# Shaping a nanobody against a head-tail connector protein

The target is a bacterial head-tail connector protein, or possibly one domain of it. The binding site is a largely helical surface that mixes acidic and hydrophobic side chains, and the binder is a 117-residue nanobody.

Target sequence: MPIVDLETVKKHLRVFHEDEDVEIGLYRDAAESIVTQHLDREVVAVGETPSAADGIAATPAIVSAILLVTGDLYE

Starting nanobody: QVQLVESGGGLVQPGGSLRLSCAASRSDFRFYVVGWYRQAPGKERESVASHGINGSTNYADSVKGRFTISRDNAKNTVYLQMNSLKPEDTAVYYCTTLDVLERKFSWGQGTQVTVSS

In silico complex, binder last:
Amino acid sequence: MPIVDLETVKKHLRVFHEDEDVEIGLYRDAAESIVTQHLDREVVAVGETPSAADGIAATPAIVSAILLVTGDLYE
Amino acid sequence: QVQLVESGGGLVQPGGSLRLSCAASRSDFRFYVVGWYRQAPGKERESVASHGINGSTNYADSVKGRFTISRDNAKNTVYLQMNSLKPEDTAVYYCTTLDVLERKFSWGQGTQVTVSS
């Protein structure tokens, strides 16, 4: 499960077509990896329950970081 | 640049399994997001699965619990294990990579998967 869903990413990027959904999804997946790789714990989407005991739901700061990094990769 | 070669497609009966492979030409696979997408005739491309640089995985709802993406960095190879195949899984399957450092995508030529009795 992605931390930030594709629709949220596309709204952030101001993309309103579906032609790049595969590419934008991969940019989002890269951003999630970059942002979370040093947390050393599971991070799940807002409203989801982590499977690991030390897992967390994404904070607004984590979501914002993912969106900003996605935007940088996209542009 | 990365050259990608897919293999493992074929004809299989409903309920069957296939394992797709995607071999990449680079040795530093650690900075690649890898994934699979598929396209059936007359349909839009659909993301199937992805594997992030930190080991996280994402799956389309239609394949969750049936498909498993994995990678073997020592072999520069990405796998898609497809179980419990259904006729609606029939499509050409494409391996994708995103080189995060260079911001460059690579795509394979695709491998046909046909699920039919």

Nothing here is measured: every structure and outcome is a computed prediction. Residues are numbered sequentially along each chain, not by an antibody scheme. Each candidate is built on, and compared with, the best design so far.

## Val100→Phe and Arg103→His

Problem: In the binder's CDR3 loop, Val100 grazes target Ala30, Ile34 and Leu73, while Arg103 touches target Leu73 and forms a salt bridge and hydrogen bond with Asp72. With Val100→Phe and Arg103→His, would binding suffer?

Solution: Yes, it is predicted to suffer, and no reliable pose emerges. Losing the charge pair or adding a bulky ring could be responsible.

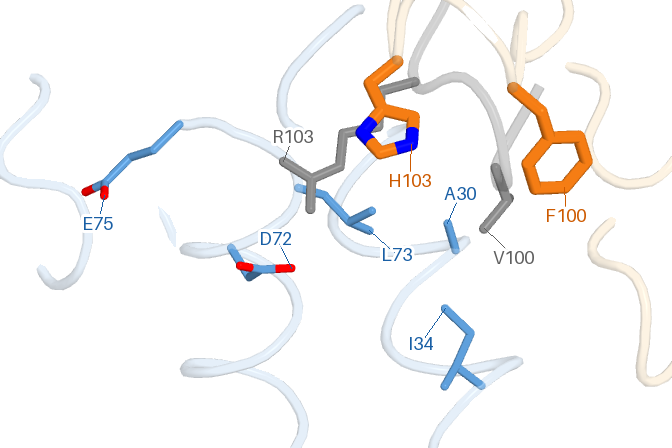
Val100→Phe and Arg103→His overlaid on the earlier pose, with old side chains gray, new ones orange, and target residues including Ile34, Asp72 and Leu73 blue. Each close-up shows one of several predicted models, with close polar atoms joined by dashes; a bond that most other predictions lack is treated as absent in the text.

## Phe105→Gln

Problem: Phe105, also in the binder's CDR3, rests against target Glu23, Leu26 and Tyr27. What should we expect from Phe105→Gln?

Solution: Binding is likely to be severely impaired, and the pose is uncertain. A neutral, polar amide probably replaces the ring's packing poorly.

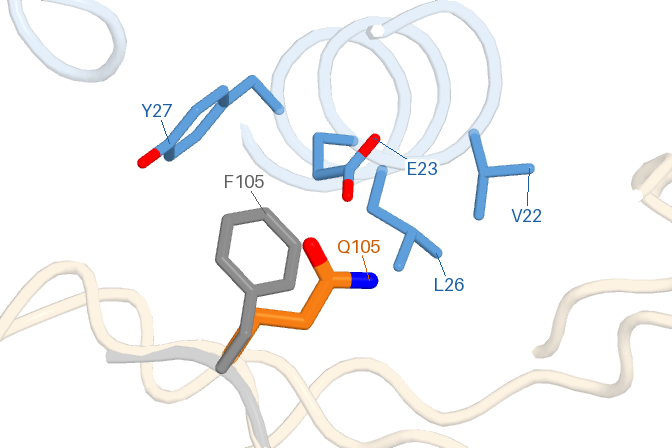
Phe105→Gln overlaid on the earlier pose beside target Glu23, Leu26 and Tyr27.

## Asn54→Asp

Problem: In the binder's CDR2 loop, Asn54 hydrogen-bonds to target Ser33 and Thr36 and touches Gln37. Is binding weaker or stronger with Asn54→Asp?

Solution: Weaker, the prediction says, with no dependable pose. Aspartate has a similar shape, but its side chain cannot donate hydrogen bonds, and its charge may sit badly on an acidic surface.

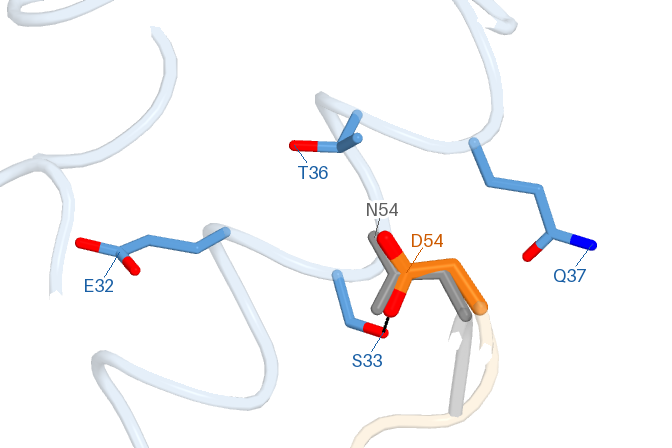
Asn54→Asp near target Glu32, Ser33, Thr36 and Gln37.

## Asn54→Thr

Problem: Asn54→Thr puts an uncharged replacement at the same binder position, beside target Ser33, Thr36 and Gln37. Does it make the association less stable?

Solution: Yes, the modelled association is less stable and its geometry unclear, so the starting design stays. Charge cannot explain both losses at position 54, which suggests that the amide's reach and hydrogen bonding matter in this pose.

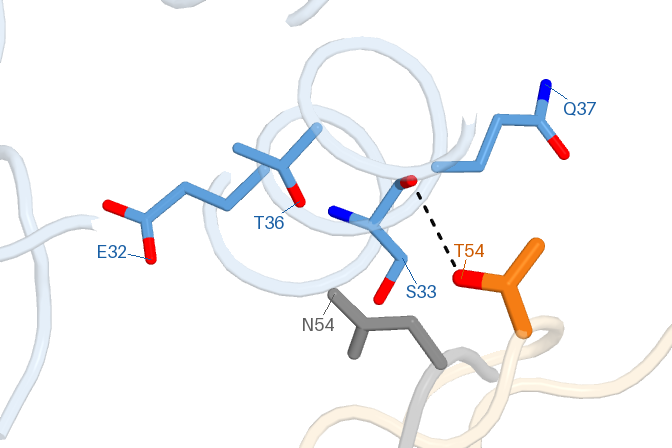
Asn54→Thr near target Ser33, Thr36 and Gln37.

## Phe105→Met

Problem: Binder Phe105 still lies against target Glu23, Leu26 and Tyr27. Can we make Phe105→Met without losing binding?

Solution: Yes, predicted binding improves, making this the best design so far. Methionine touches the same three residues, perhaps fitting them better because it is flexible.

Elsewhere, binder Ser50 now meets target Asp29 and binder Asn54 adds a backbone hydrogen bond to target Ser33, while binder Arg103 lets go of target Leu73.

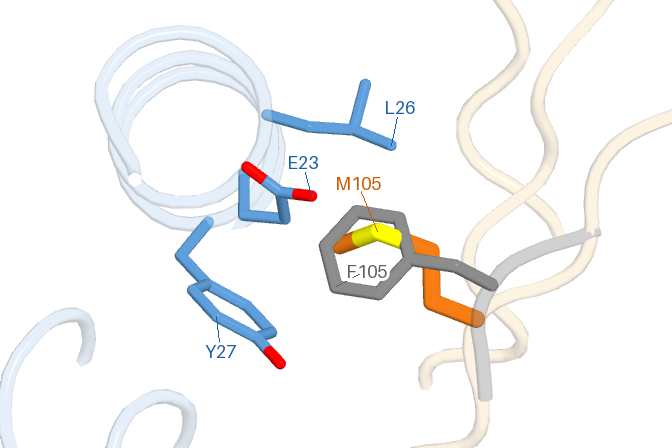
Phe105→Met beside target Glu23, Leu26 and Tyr27.

## Asn54→Asp and Ser56→Asn

Problem: Binder Asn54 hydrogen-bonds to target Ser33 and touches Gln37, whereas binder Ser56 has no steady contact. What is the net effect of Asn54→Asp with Ser56→Asn?

Solution: A large predicted loss of binding, with no settled pose. Aspartate is already unfavorable alone, so the pair says little about Asn56.

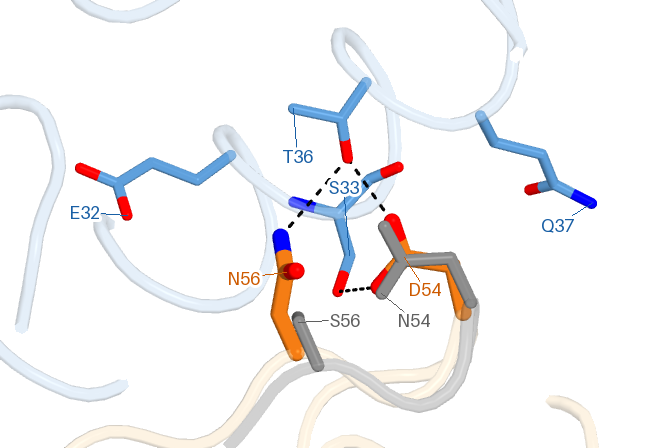
Asn54→Asp and Ser56→Asn with target Glu32, Ser33 and Gln37.

## Asp99→Asn and Val100→Ile

Problem: Binder Asp99 makes no lasting contact, and its neighbor Val100 leans on target Ile34. Would binding suffer with Asp99→Asn and Val100→Ile?

Solution: No, it is predicted to improve, and both substitutions are kept. Asn99 still has no steady partner, Ile100 keeps the Ile34 contact, and binder Ile53 gains packing against target Ser33. The benefit could come from less negative charge, a slightly larger hydrophobic side chain, or both.

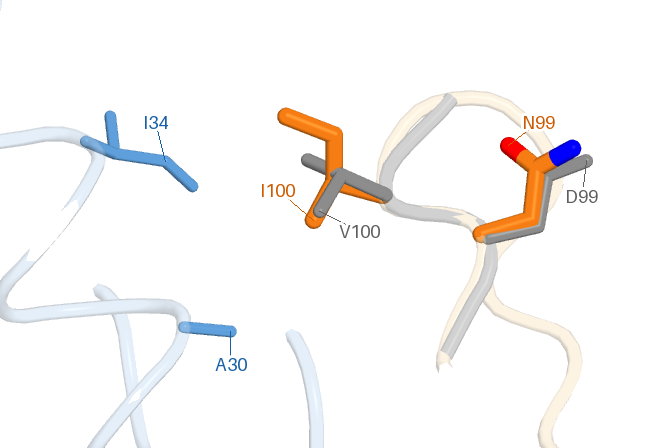
Asp99→Asn and Val100→Ile with target Ala30 and Ile34.

## Asn58→Val and Ile100→Arg

Problem: Binder Asn58, in CDR2, touches target Met1 and Pro2 and hydrogen-bonds to Asp29 and the Met1 backbone. Binder Ile100 sits against target Ile34. What is the expected outcome of Asn58→Val with Ile100→Arg?

Solution: Predicted binding is greatly impaired, and the binder cannot be placed reliably. Valine cannot form the amide's hydrogen bonds, and arginine brings charge to a hydrophobic contact. Either might be costly.

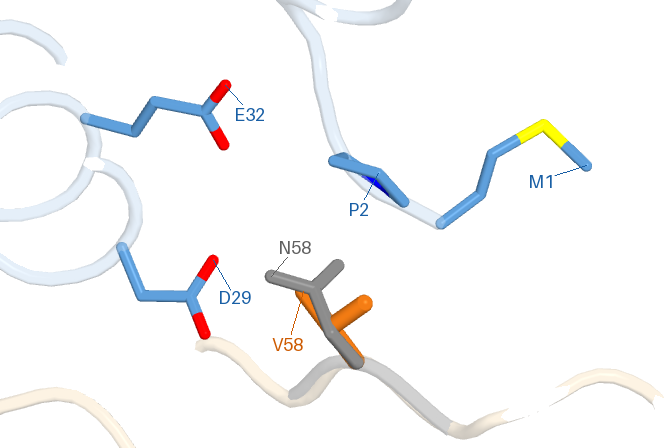
Asn58→Val overlaid on the earlier pose near target Met1, Pro2 and Asp29.

## Asn99→Asp and Met105→Phe

Problem: Binder Asn99 has no steady partner, while Met105 covers target Glu23, Leu26 and Tyr27. Is binding weaker or stronger with the reversions Asn99→Asp and Met105→Phe?

Solution: Much weaker, as modelled. Contacts at both positions are unchanged, and gains and losses elsewhere are mixed, so the contacts do not explain the drop.

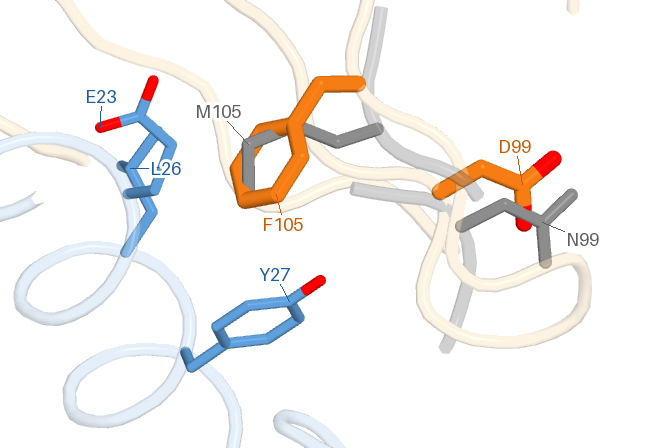
Asn99→Asp and Met105→Phe with target Glu23, Leu26 and Tyr27.

## Met105→Arg

Problem: Binder Met105 offers target Glu23, Leu26 and Tyr27 only packing. Does Met105→Arg make the association less stable?

Solution: No, the computed association becomes more stable, and this is now the best design so far. Arg105 keeps the Leu26 contact, forms a salt bridge with Glu23 and hydrogen-bonds to Tyr27. Its hydrocarbon stem and charged tip appear to suit this mixed patch.

The pose also shifts. Binder Val33 reaches target Leu26. In the framework, Tyr37 trades its contact with target Val22 for a hydrogen bond to Glu23, and binder Ser47 settles against Val22. Binder Arg45 loses its contacts with target Asp19 and Val22.

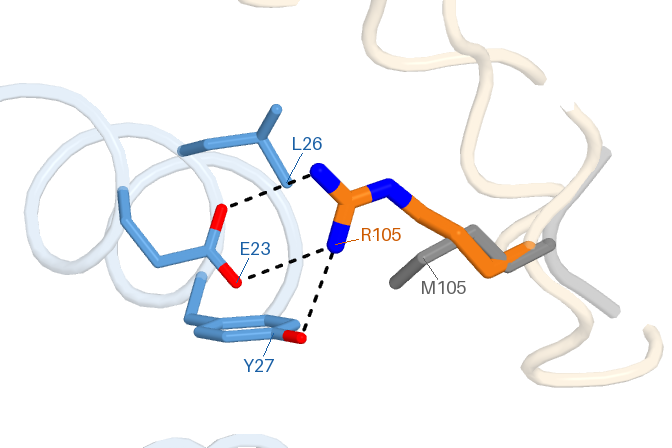
Met105→Arg beside target Glu23, Leu26 and Tyr27, with the old binder overlaid on the new pose.

## Asn58→Leu and Arg105→Trp

Problem: Binder Asn58 now touches target Val22 and Gly25 and hydrogen-bonds to Arg28 and Asp29. Binder Arg105 engages target Glu23, Leu26 and Tyr27. Can we make Asn58→Leu and Arg105→Trp without losing binding?

Solution: No, predicted binding drops sharply, leaving no clear pose. Hydrophobic bulk probably fails to make up for lost polar contacts, though the two effects cannot be separated.

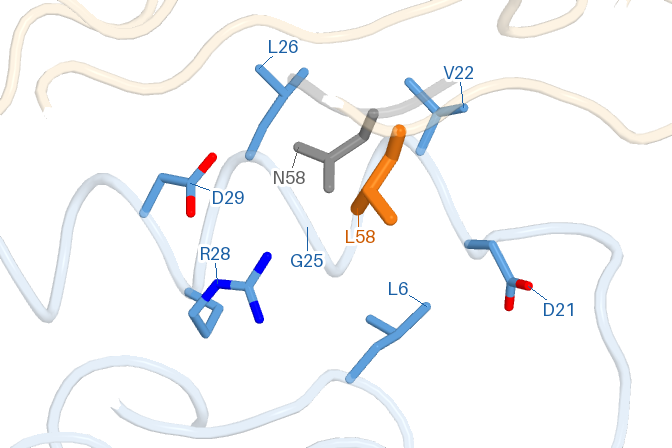
Asn58→Leu among target Val22, Gly25, Arg28 and Asp29.

## Ile53→Arg and Arg105→Tyr

Problem: Binder Ile53 only brushes target Ser33, while binder Arg105 pairs with target Glu23. What is the net effect of Ile53→Arg with Arg105→Tyr?

Solution: A large loss in computed binding, with the pose unresolved. Overall charge is unchanged, hinting that the arginine's location matters, although Arg53 could do harm of its own.

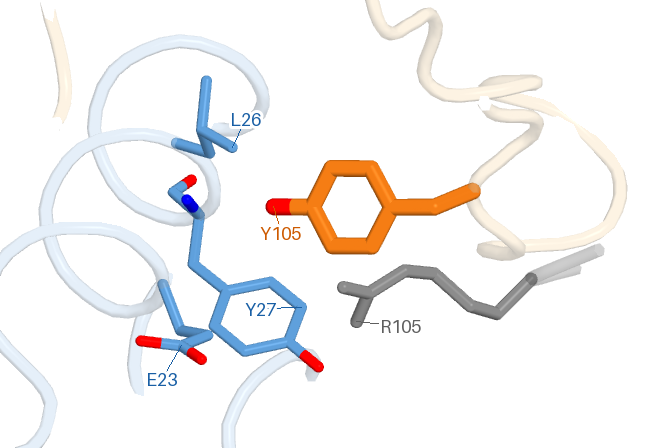
Arg105→Tyr beside target Glu23, Leu26 and Tyr27.

## Ser50→Thr and Ser56→Gly

Problem: Binder Ser50 lies against target Leu26, and binder Ser56 now hydrogen-bonds to target Asp29. Would binding suffer with Ser50→Thr and Ser56→Gly?

Solution: Yes, it is predicted to suffer badly, and no trustworthy pose appears. Threonine's extra methyl may crowd Leu26, while glycine removes a hydroxyl and may loosen the loop.

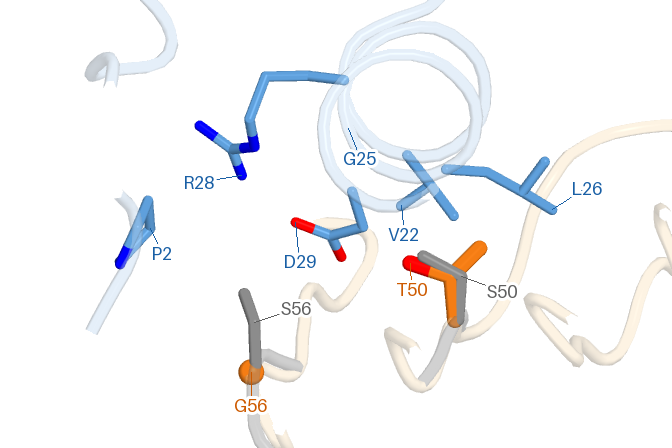
Ser50→Thr and Ser56→Gly overlaid on the earlier pose near target Leu26 and Asp29.

## Asn58→Tyr and Arg105→Phe

Problem: Binder Asn58 makes polar contacts with target Arg28 and Asp29, as binder Arg105 does with target Glu23 and Tyr27. What should we expect from Asn58→Tyr with Arg105→Phe?

Solution: Binding is expected to be heavily impaired, and the placement is uncertain. Tyrosine may be too large beside target Gly25, and phenylalanine cannot form a salt bridge.

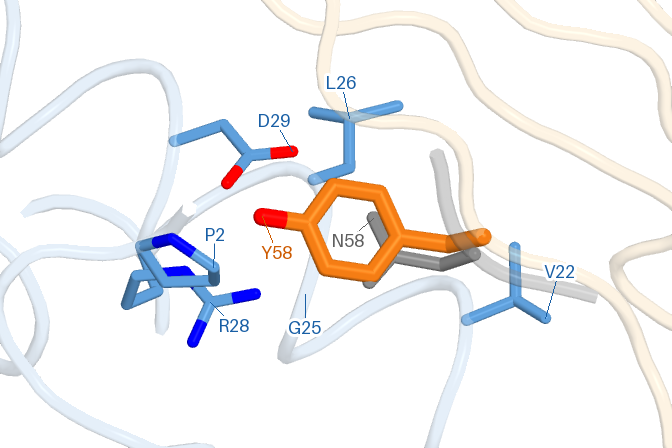
Asn58→Tyr overlaid on the earlier pose near target Gly25, Arg28 and Asp29.

## Ser56→Asn and Glu102→Asp

Problem: Binder Ser56 hydrogen-bonds to target Asp29, and binder Glu102, in CDR3, has no steady contact. Is binding weaker or stronger with Ser56→Asn and Glu102→Asp?

Solution: Stronger, by prediction, and both are carried forward. Asn56 keeps the bond to Asp29, adds one to the target's Met1 backbone, and nestles against Met1, Pro2 and Asp29. Asp102 gains no partner, so Asn56 is the likelier contributor, though no candidate isolates it. Its earlier, unfavorable showing comes with Asp54 and precedes the shift in pose.

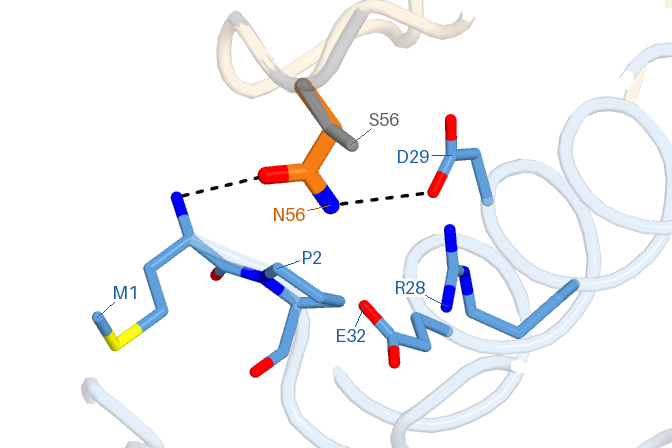
Ser56→Asn beside target Met1, Pro2 and Asp29.

## Asn58→Tyr and Arg105→Met

Problem: Binder Asn58 still bonds to target Arg28 and Asp29, and binder Arg105 to target Glu23 and Tyr27. Do Asn58→Tyr and Arg105→Met make the association less stable?

Solution: Yes, it is modelled as far less stable, without a convincing pose. Methionine, although preferred to the original phenylalanine, gives up arginine's polar contacts, and tyrosine may again fit poorly.

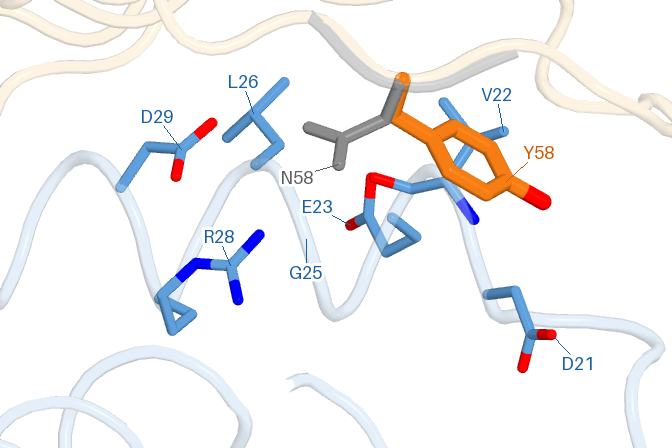
Asn58→Tyr overlaid on the earlier pose among target Val22, Gly25, Arg28 and Asp29.

## Leu98→His

Problem: Binder Leu98, in CDR3, presses against target Leu26, Tyr27 and Ala30. Can we make Leu98→His without losing binding?

Solution: No, predicted binding drops, so leucine stays. Histidine only skims those residues and target Leu73, suggesting that a flat, polar ring fills this hydrophobic spot poorly. A salt bridge gained between binder Arg103 and target Asp72 apparently does not compensate.

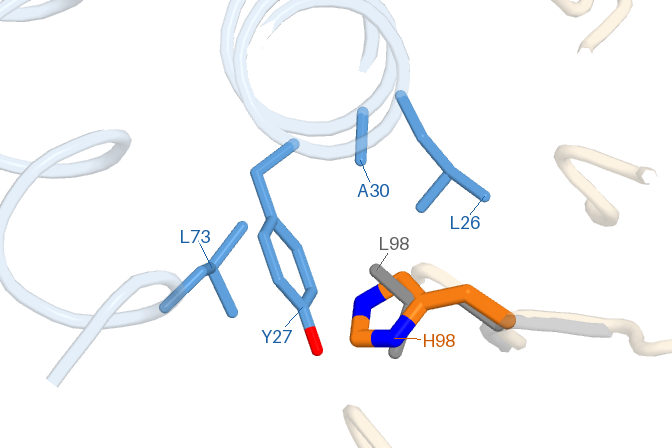
Leu98→His beside target Leu26, Tyr27, Ala30 and Leu73.

## What this target wants from a binder

The best design overall carries Ser56→Asn, Asp99→Asn, Val100→Ile, Glu102→Asp and Phe105→Arg. It is predicted to bind far better than the starting nanobody, with a confidently modelled interface.

Final sequence: QVQLVESGGGLVQPGGSLRLSCAASRSDFRFYVVGWYRQAPGKERESVASHGINGNTNYADSVKGRFTISRDNAKNTVYLQMNSLKPEDTAVYYCTTLNILDRKRSWGQGTQVTVSS

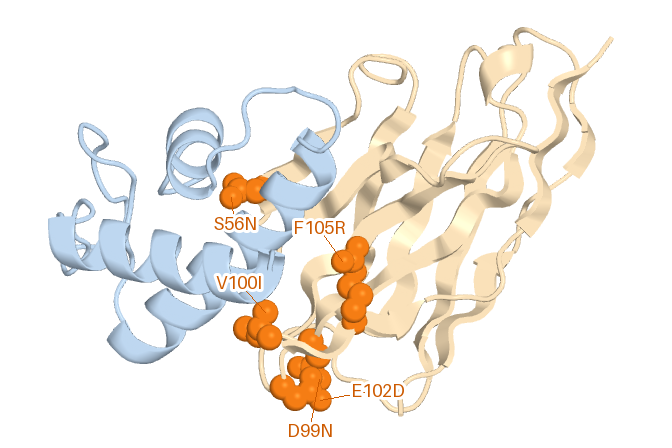
The final complex, with the target pale blue, the binder pale orange and side chains that differ from the start as orange spheres.

The predictions favor a packed center around target Leu26, Ala30 and Ile34. Binder Val33, Ser50, Leu98 and Ile100 cover it, and aliphatic side chains appear to suit positions 98 and 100. Binder Ser47 and Arg103 extend the packing to target Val22 and Leu73, respectively.

Around that center, they favor well-placed partners for the target's acids. Arginine is the preferred residue among those tried at binder position 105, where it joins framework Tyr37 in engaging target Glu23. Compact amides at binder positions 56 and 58 share target Asp29 and reach the Met1 backbone and Arg28, respectively.

The predictions disfavor histidine at binder position 98 and, in the starting pose, glutamine at 105 and aspartate or threonine at 54. Hydrophobic or aromatic residues at 58, aromatic replacements for Arg105, and Thr50 with Gly56 also look best avoided, though that evidence comes only from paired substitutions.